Replacements in a minibinder against an arthropod CYTH domain-containing protein

Target sequence: MRNIEIKAKVRQLAKLIERAKALSETTGEVIKQHDTFYSVAKGRLKLRKFESGDAELIYYERPDVEGPKLSSYEKAIIKSEGVQDLHKVLDRALGSTGIVKKVRYLFMVGQTRVHIDSVENLGDFMELEVVLKPEQTPEDGEKIALELMEDLGVEKEDLMSGAYTDLLRQKEIH

Starting binder, the first template: DKLELRFALLEFMLAIYEYLLGELKENGVSDSDLDEFRDEFQDLAEEYLEEFEDDDDYEDEFFEYMEEFYEEFSAIYRRFLQ

Co-folded model of the target and the binder:
């Protein structure tokens, strides 16, 4: 699956949520996520646990640049019964590098997923994920992402490249 | 926990806003006044979220935040019914 993604800091959370509701014409879906990250030589590996207890093991690669970027990912669905054991295996084999706990609003605007996140101990953030159709180029997705940024009022100076776990480690040091 | 209570406060404020916005629309309030009402909500909601985030006593004061927002925003709402 190919996505064009942007990530930004959110300064006015209620304002962004209202705009996303208007653009999607929905109330949005609320998703609680508990992400554990593991040390890997390439890319990023996380185990995302949901409120149900089920999880997803996600490997992904994303360029460390601001603005629209192509990302690729692989995902395995883990039933709740196996999640703790999988975590123990990964933690022992690789080591855990951090935990990200958040509450996410999810909106669908055309082919774009709009994520508005409140991240424990870090702040509020948003992500756009333009799911590319097979015939679309990365440039097509970038145009869609940038137009939606404008409609949502996301400023270029708020764009980010870092992962939440990296930001949380930096905050703990200071 | 603070993340969950902050989120509950946000959902409460949005629910109150959406209800009162609907009431203003039913009363035929102009689009210009509806835009102003929306701006007032956004400014007030961000103030409450910011104060809640910075409050070490958030758990004991959670219902006070809800009550204060309701009272303050209801006063704003009544200005648009004039």
């Amino acid at each position: 699956m190919r996505n064009i993604e942007i990530k930004a800091k959110v300064r006015q959370l209620a304002k962004l949520i209202e705009r996303a509701k208007a653009l999607s014409e929905t109330t949005g879906e609320v998703i609680k996520q508990h992400d554990t990250f593991y040390s890997v030589a390439k890319g990023r590996l996380k185990l995302r646990k949901f409120e149900s207890g089920d999880a997803e093991l996600i490997y992904y690669e994303r360029p460390d640049v601001e603005g629209p970027k192509l990302s690729s990912y692989e995902k395995a669905i883990i039933k709740s019964e196996g999640v703790q054991d999988l975590h123990k295996v990964l933690d022992r084999a690789l080591g855990s590098t951090g935990i990200v706990k958040k509450v996410r609003y999810l909106f669908m605007v055309g082919q774009t997923r709009v994520h508005i996140d409140s991240v424990e101990n870090l702040g509020d953030f948003m992500e756009l994920e333009v799911v590319l159709k097979p015939e679309q180029t990365p440039e097509d997705g970038e145009k869609i992402a940038l137009e939606l940024m404008e409609d949502l009022g996301v400023e270029k100076e708020d764009l980010m490249s870092g992962a939440y776990t990296d930001l949380l480690r930096q905050k703990e040091i200071h | 926990d603070k993340l969950e209570l902050r989120f509950a406060l946000l959902e409460f404020m949005l629910a109150i806003y959406e209800y009162l916005l609907g009431e203003l629309k039913e009363n035929g309030v102009s689009d210009s006044d509806l835009d102003e009402f929306r701006d007032e909500f956004q400014d007030l909601a961000e103030e409450y979220l910011e104060e809640f985030e910075d409050d070490d006593d958030y758990e004991d004061e959670f219902f006070e935040y809800m009550e204060e927002f309701y009272e303050e925003f209801s006063a704003i709402y009544r200005r648009f019914l004039q």

All structures and effects described here are computed, not measured.

1. Problem: How does the binder fare with R6K in helix 1 and Q42Y in helix 2? Solution: The pair is predicted to strengthen binding. Lys6 keeps arginine's hydrogen bond to target Ser118 and salt bridge to Asp124. Tyr42, like glutamine, touches target Lys15 and hydrogen-bonds to Glu18, but also lies against that glutamate. The ring's broader surface may help, though neither replacement is tested alone. This candidate becomes the template.

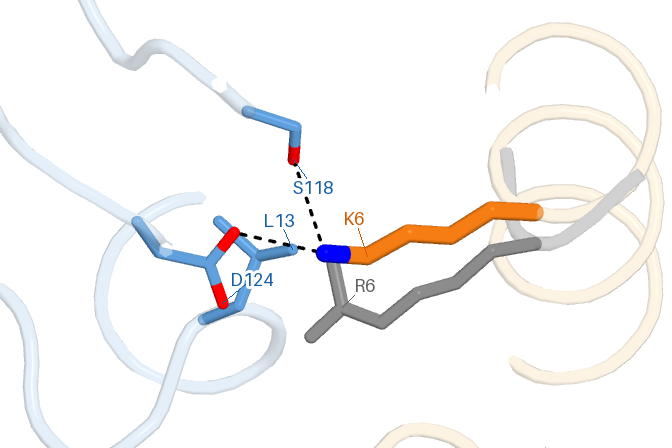
R6K near target Leu13, Ser118 and Asp124, with the old side chain gray, the new one orange and target residues blue. The close-ups each come from a single predicted structure, whose polar contacts are dashed; a bond that most other predictions lack is treated as absent in the text.

2. Problem: What follows from L3F and L10Y, both in helix 1? Solution: The candidate ranks far lower and cannot be placed reliably on the target. In the template, Leu3 rests against target Lys102, Val103, Ser118 and Glu120, and Leu10 against target Leu13, Ala14 and Ile17. Aromatic rings may be too bulky for one or both sites.

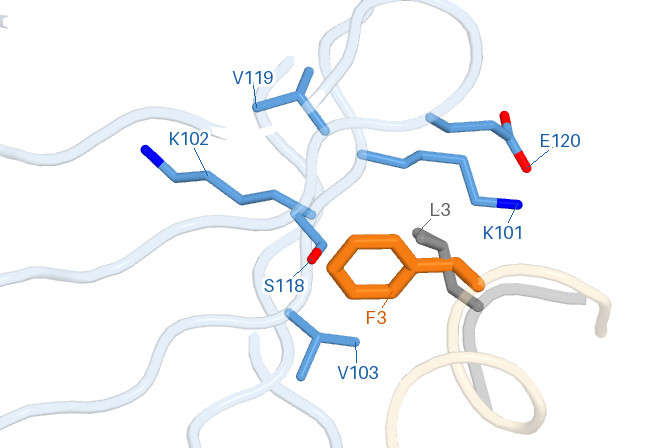
L3F, overlaid on the template's pose, near target Val103, Ser118 and Glu120.

3. Problem: What is the effect of F7M in helix 1 with Y42E and E46W in helix 2? Solution: These are expected to hurt badly, and the binding position becomes uncertain. They remove the Phe7 ring from target Val103 and Tyr105, the Tyr42 ring from target Lys15 and Glu18, and the Glu46 side chain that hydrogen-bonds to the backbone of target Leu13. Any of these losses could matter.

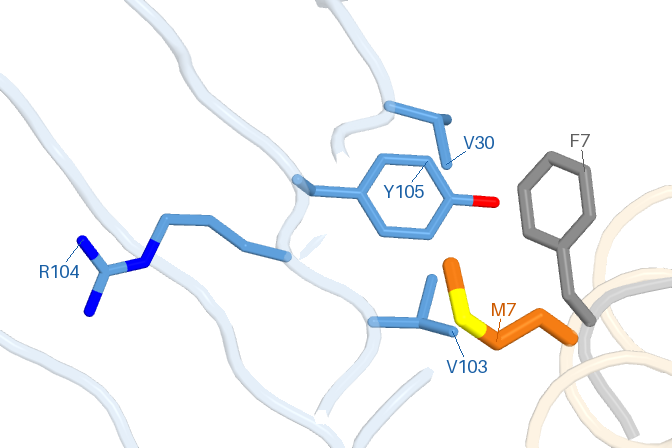
F7M, overlaid on the template's pose, near target Val30, Val103 and Tyr105.

4. Problem: How do L3I and L14N in helix 1 combine with E46S in helix 2? Solution: They are predicted to weaken binding. Ile3 keeps target Val103 and Glu120 but loses Lys102 and Ser118, while binder position 14 makes only glancing contact before and after. Ser46 loses the hydrogen bond to target Leu13, probably because it is too short. Binder Glu11 and Tyr17 also lose hydrogen bonds, so the cost may be spread out.

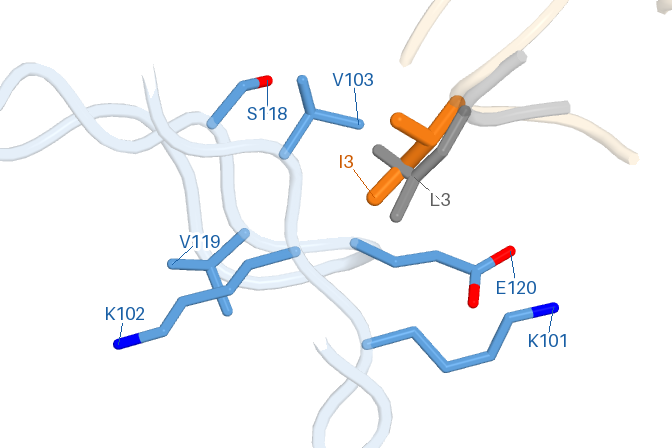
L3I beside target Val103, Ser118 and Glu120.

5. Problem: Where does a candidate with K6L and Y42E rank? Solution: It falls far below the template, with no trustworthy arrangement of the two chains. Leucine cannot reproduce the bonds from Lys6 to target Ser118 and Asp124, and Glu42 would bring a negative charge near target Glu18. Their separate effects are unresolved.

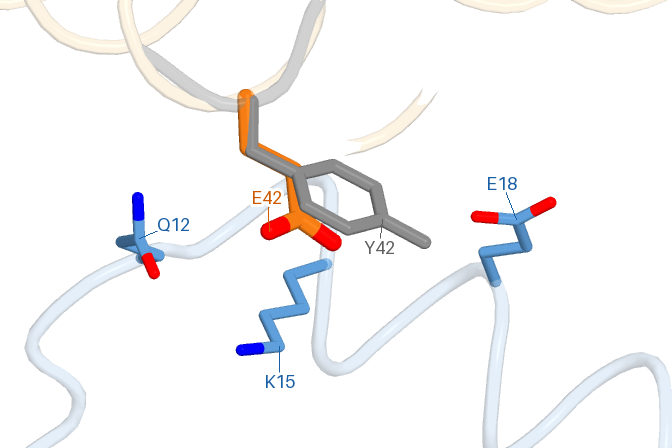
Y42E, overlaid on the template's pose, near target Gln12, Lys15 and Glu18.

6. Problem: What happens with L10F and E18F in helix 1? Solution: They are predicted to destabilize the complex greatly, leaving its geometry uncertain. Binder Glu18 had a salt bridge to target Lys21, which phenylalanine cannot form. As in candidate 2, a ring at position 10 may crowd target Leu13, Ala14 and Ile17, although both candidates carry a second change.

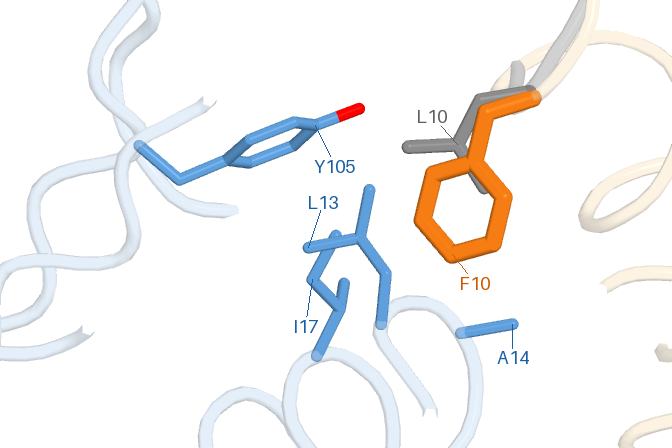
L10F, overlaid on the template's pose, near target Leu13, Ala14 and Ile17.

7. Problem: How does helix 1 respond to L3W and F7W? Solution: The candidate ranks much lower. Trp3 trades target Ser118 for Lys101 and hydrogen-bonds to Glu120. Trp7 keeps target Val103 and Tyr105 and adds Ser118, while binder Lys6 loses its hydrogen bond to that serine. Two large rings a helical turn apart may disturb the fit despite their new contacts.

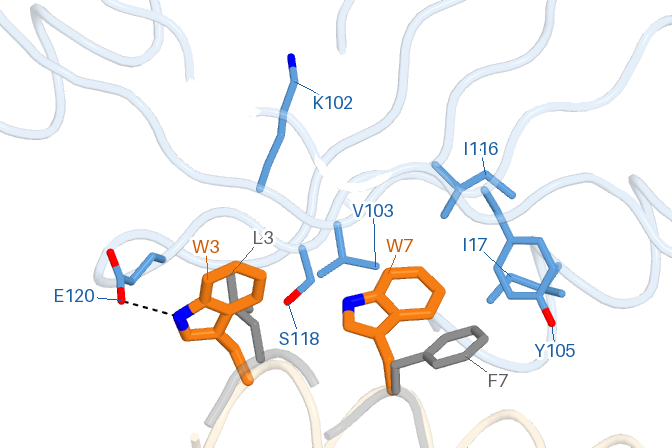
L3W and F7W near target Val103, Tyr105, Ser118 and Glu120.

8. Problem: What do L3N and Y42H do together? Solution: Predicted binding is about unchanged, so the template stays. Asn3 gives up target Lys102 and Glu120, keeps Val103 and Ser118, and hydrogen-bonds to the Ser118 backbone. His42 retains the contact with target Lys15 and the hydrogen bond to Glu18, but no longer lies against the glutamate. Gains and losses may cancel.

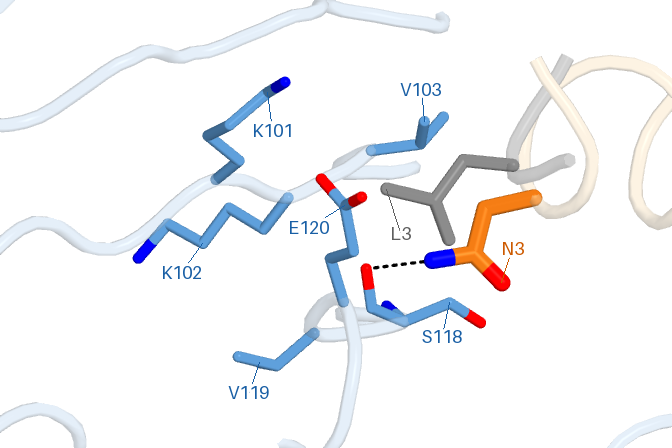
L3N beside target Val103, Ser118 and Glu120.

9. Problem: What results from L3N and A15D in helix 1 with F63Y in helix 3? Solution: The set is expected to help, and all three replacements enter the template. Asn3 again bonds to the backbone of target Ser118, a strand position that suits a small amide. Asp15 just grazes target Lys21, and binder position 63 stays off the interface. Binder Phe7 gains target Leu13 and Ile17. Keeping Tyr42 may explain the difference from candidate 8, but the other replacements could also contribute.

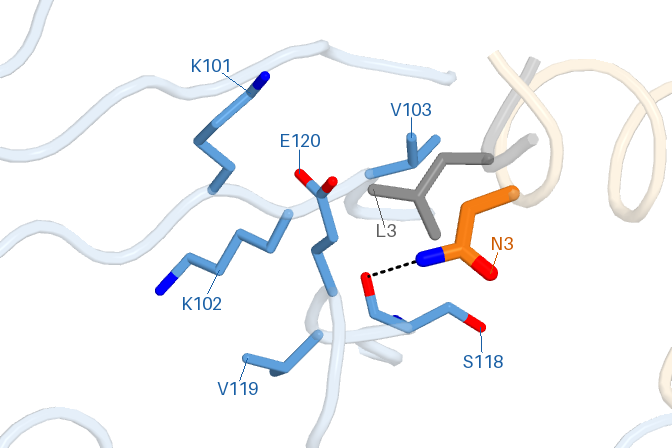
L3N near target Lys102, Val103 and Ser118.

10. Problem: How do F7Y and Y17N in helix 1 compare with the template? Solution: They rank lower. Tyr7 adds hydrogen bonds to target Ser118 and the Ile116 backbone but loses Leu13 and Arg104. Asn17 hydrogen-bonds to target Glu18 where tyrosine lay against it, and binder Glu18 loses its salt bridge to target Lys21. The new bonds may not repay the lost packing and the cost of burying a hydroxyl.

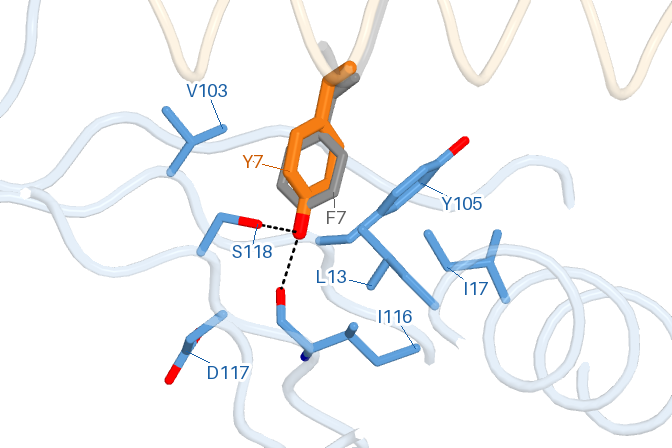
F7Y among target Leu13, Ile17, Ile116 and Ser118.

11. Problem: What is expected of Y42E and E46D in helix 2 with S74T in helix 3? Solution: The ranking hardly moves, and the template stands. Glu42 loses the hydrogen bond to target Glu18 and sits near its like charge, but forms a salt bridge to Arg19. Asp46 keeps the backbone bonds to target Leu13 and Ala14 and adds one to Lys15. Binder position 74 remains away from the target. Glu42 can evidently be tolerated, so it may not explain candidates 3 and 5.

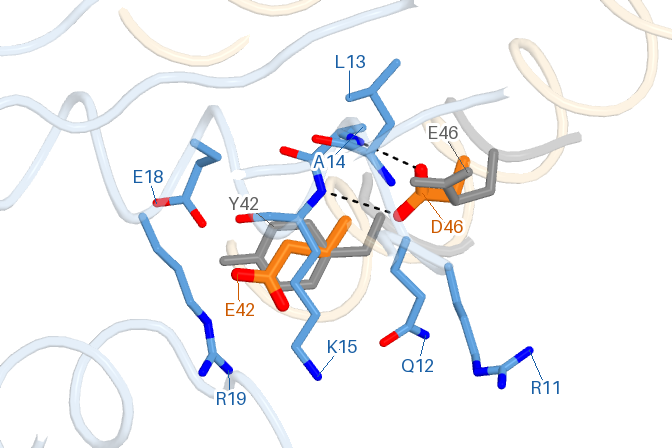
E46D and Y42E near target Leu13, Ala14, Lys15, Glu18 and Arg19.

12. Problem: What comes of E4D and E11A in helix 1? Solution: The pair is predicted to weaken binding. Asp4 keeps the salt bridge to target Lys32 and escapes the like charge of Glu51. Ala11 loses glutamate's hydrogen bond and packing with target Tyr105. Binder Phe7 also slips off target Leu13 and Ile17, which may matter more than either local change.

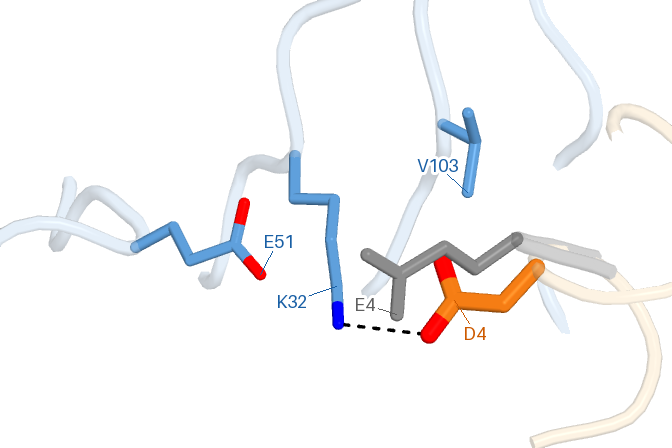
E4D near target Lys32, Glu51 and Val103.

13. Problem: How does the start of helix 1 take N3I and E4L? Solution: The candidate ranks about level and is not carried forward. Ile3 loses the backbone bond to target Ser118 but adds contact with Glu120. Leu4 gives up both the salt bridge to target Lys32 and the repulsion from Glu51, and rests against Lys32 and Val103. Nonpolar contact seems able to replace the polar bonds here.

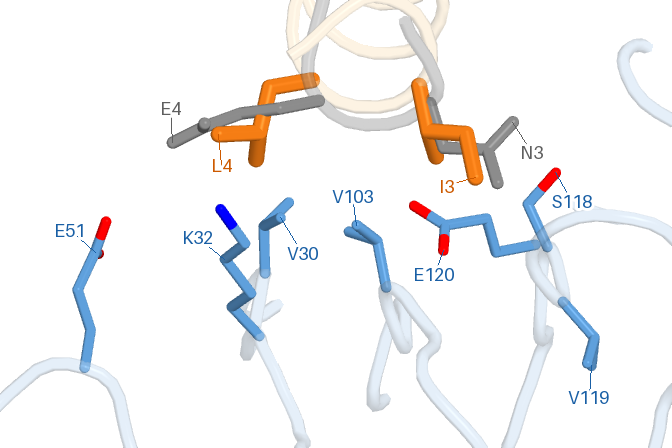
N3I and E4L near target Lys32, Val103, Ser118 and Glu120.

14. Problem: What is the outcome of E11W in helix 1 and Y42P in helix 2? Solution: A large destabilization of the complex is predicted. Trp11 loses the hydrogen bond to target Tyr105 but spreads across Lys21, Tyr105 and Phe107. Pro42 keeps target Lys15 and loses Glu18. Proline lacks the backbone NH that a helix needs, making it a plausible culprit, though tryptophan's bulk may contribute.

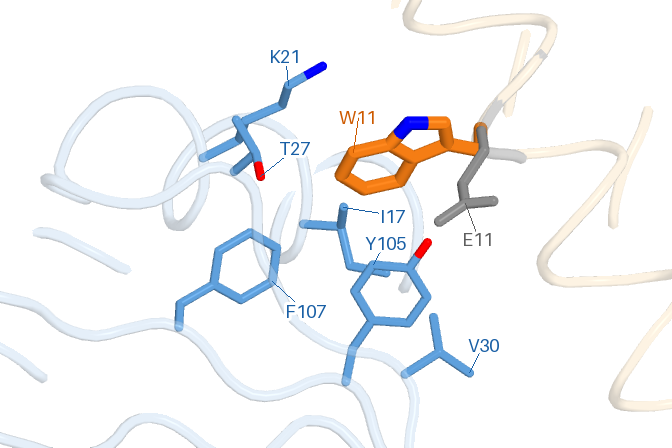
E11W near target Lys21, Tyr105 and Phe107.

15. Problem: How does E11A fare alongside L14I in helix 1? Solution: This candidate ranks higher and becomes the template. Ala11 only brushes target Tyr105, so glutamate's hydrogen bond is dispensable in this setting. Ile14 keeps leucine's contact with target Glu18 and adds Ile17, possibly because its branched shape fits the target helix better. Since E11A also appears in candidate 12, its partner replacement probably accounts for the contrast.

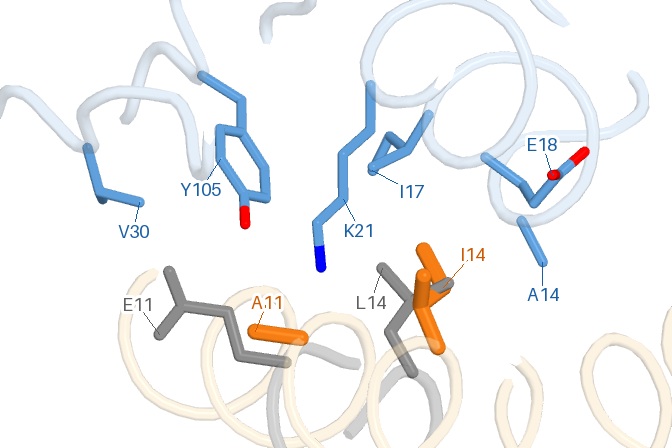
L14I and E11A near target Ile17, Glu18 and Tyr105.

16. Problem: What do I14L and E46D do to the template? Solution: They are expected to hurt. Leu14 loses target Ile17, reversing the contact gained in candidate 15. Asp46 keeps the backbone bond to target Ala14 but loses the one to Leu13 and the contact with Gln12. Aspartate is tolerated in candidate 11, so its shorter reach may matter only in some settings.

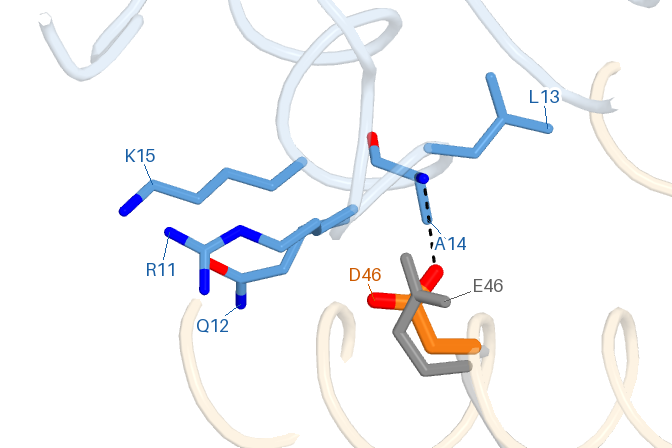
E46D near target Gln12, Leu13 and Ala14.

17. Problem: What follows from F41K and E46F in helix 2? Solution: Predicted binding weakens sharply. Lys41 forms a salt bridge to target Glu18, which phenylalanine scarcely reached, but Phe46 makes no lasting contact. Glutamate had accepted hydrogen bonds from the backbone of target Leu13 and Ala14, where a helix begins and NH groups lie exposed. Losing this cap probably outweighs the new bridge.

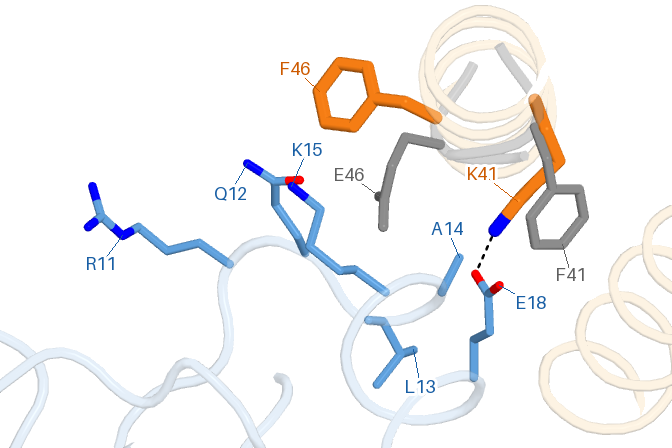
E46F and F41K near target Leu13, Ala14 and Glu18.

18. Problem: Where does the binder rank with Y17H in helix 1 and Y42W and L49I in helix 2? Solution: It ranks far lower. His17 hardly reaches target Glu18, against which tyrosine rested. Trp42 covers target Ala14, Lys15 and Glu18 but loses the hydrogen bond to Glu18, and Ile49 loses leucine's faint contact with target Leu13 and Ala14. Binder Ile14 also leaves target Glu18, so a poorer fit around that residue may be responsible.

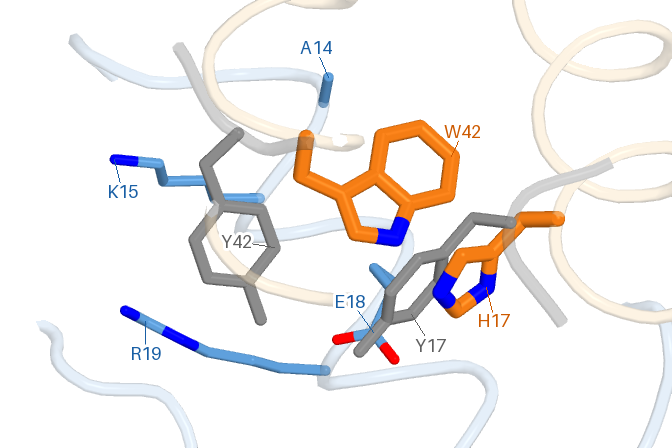
Y42W and Y17H near target Ala14, Lys15 and Glu18.

The best design is candidate 15, which carries L3N, R6K, E11A, L14I, A15D, Q42Y and F63Y. It ranks far above the starting binder, and its interface is predicted with confidence.

Final sequence: DKNELKFALLAFMIDIYEYLLGELKENGVSDSDLDEFRDEFYDLAEEYLEEFEDDDDYEDEFYEYMEEFYEEFSAIYRRFLQ

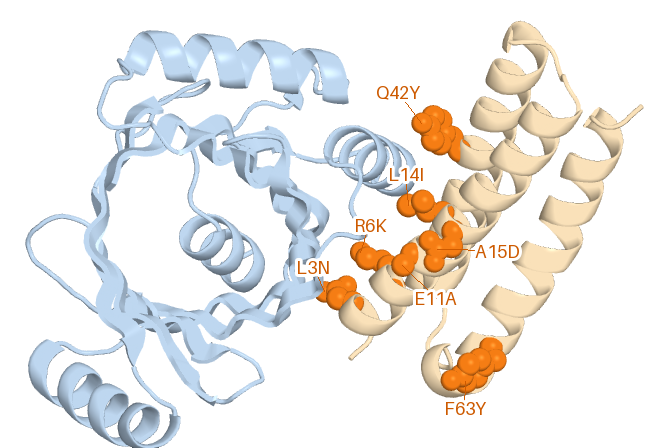
The final complex, with the target pale blue, the binder pale orange and side chains that differ from the start as orange spheres.

The predictions favor a nonpolar center on binder helix 1: Phe7 against target Leu13, Ile17, Val103 and Tyr105, Leu10 against target Leu13, Ala14 and Ile17, and Ile14 against target Ile17 and Glu18. Around it, they favor a modest side chain such as asparagine at binder position 3, lysine at 6 for target Ser118 and Asp124, and acids at 15 and 18 for target Lys21. Binder Tyr17 and Tyr42 both lie against target Glu18, and an acid at binder position 46, preferably glutamate, caps the target backbone at Leu13 and Ala14. Binder positions 4, 11 and 42 allow some variation.

Because the replacements come in groups, the cautions are inferences. The predictions disfavor aromatic rings at binder positions 3, 10 and 46, anything larger than phenylalanine at 7, proline or tryptophan at 42, and the loss of either the positive charge at 6 or the tyrosine at 17.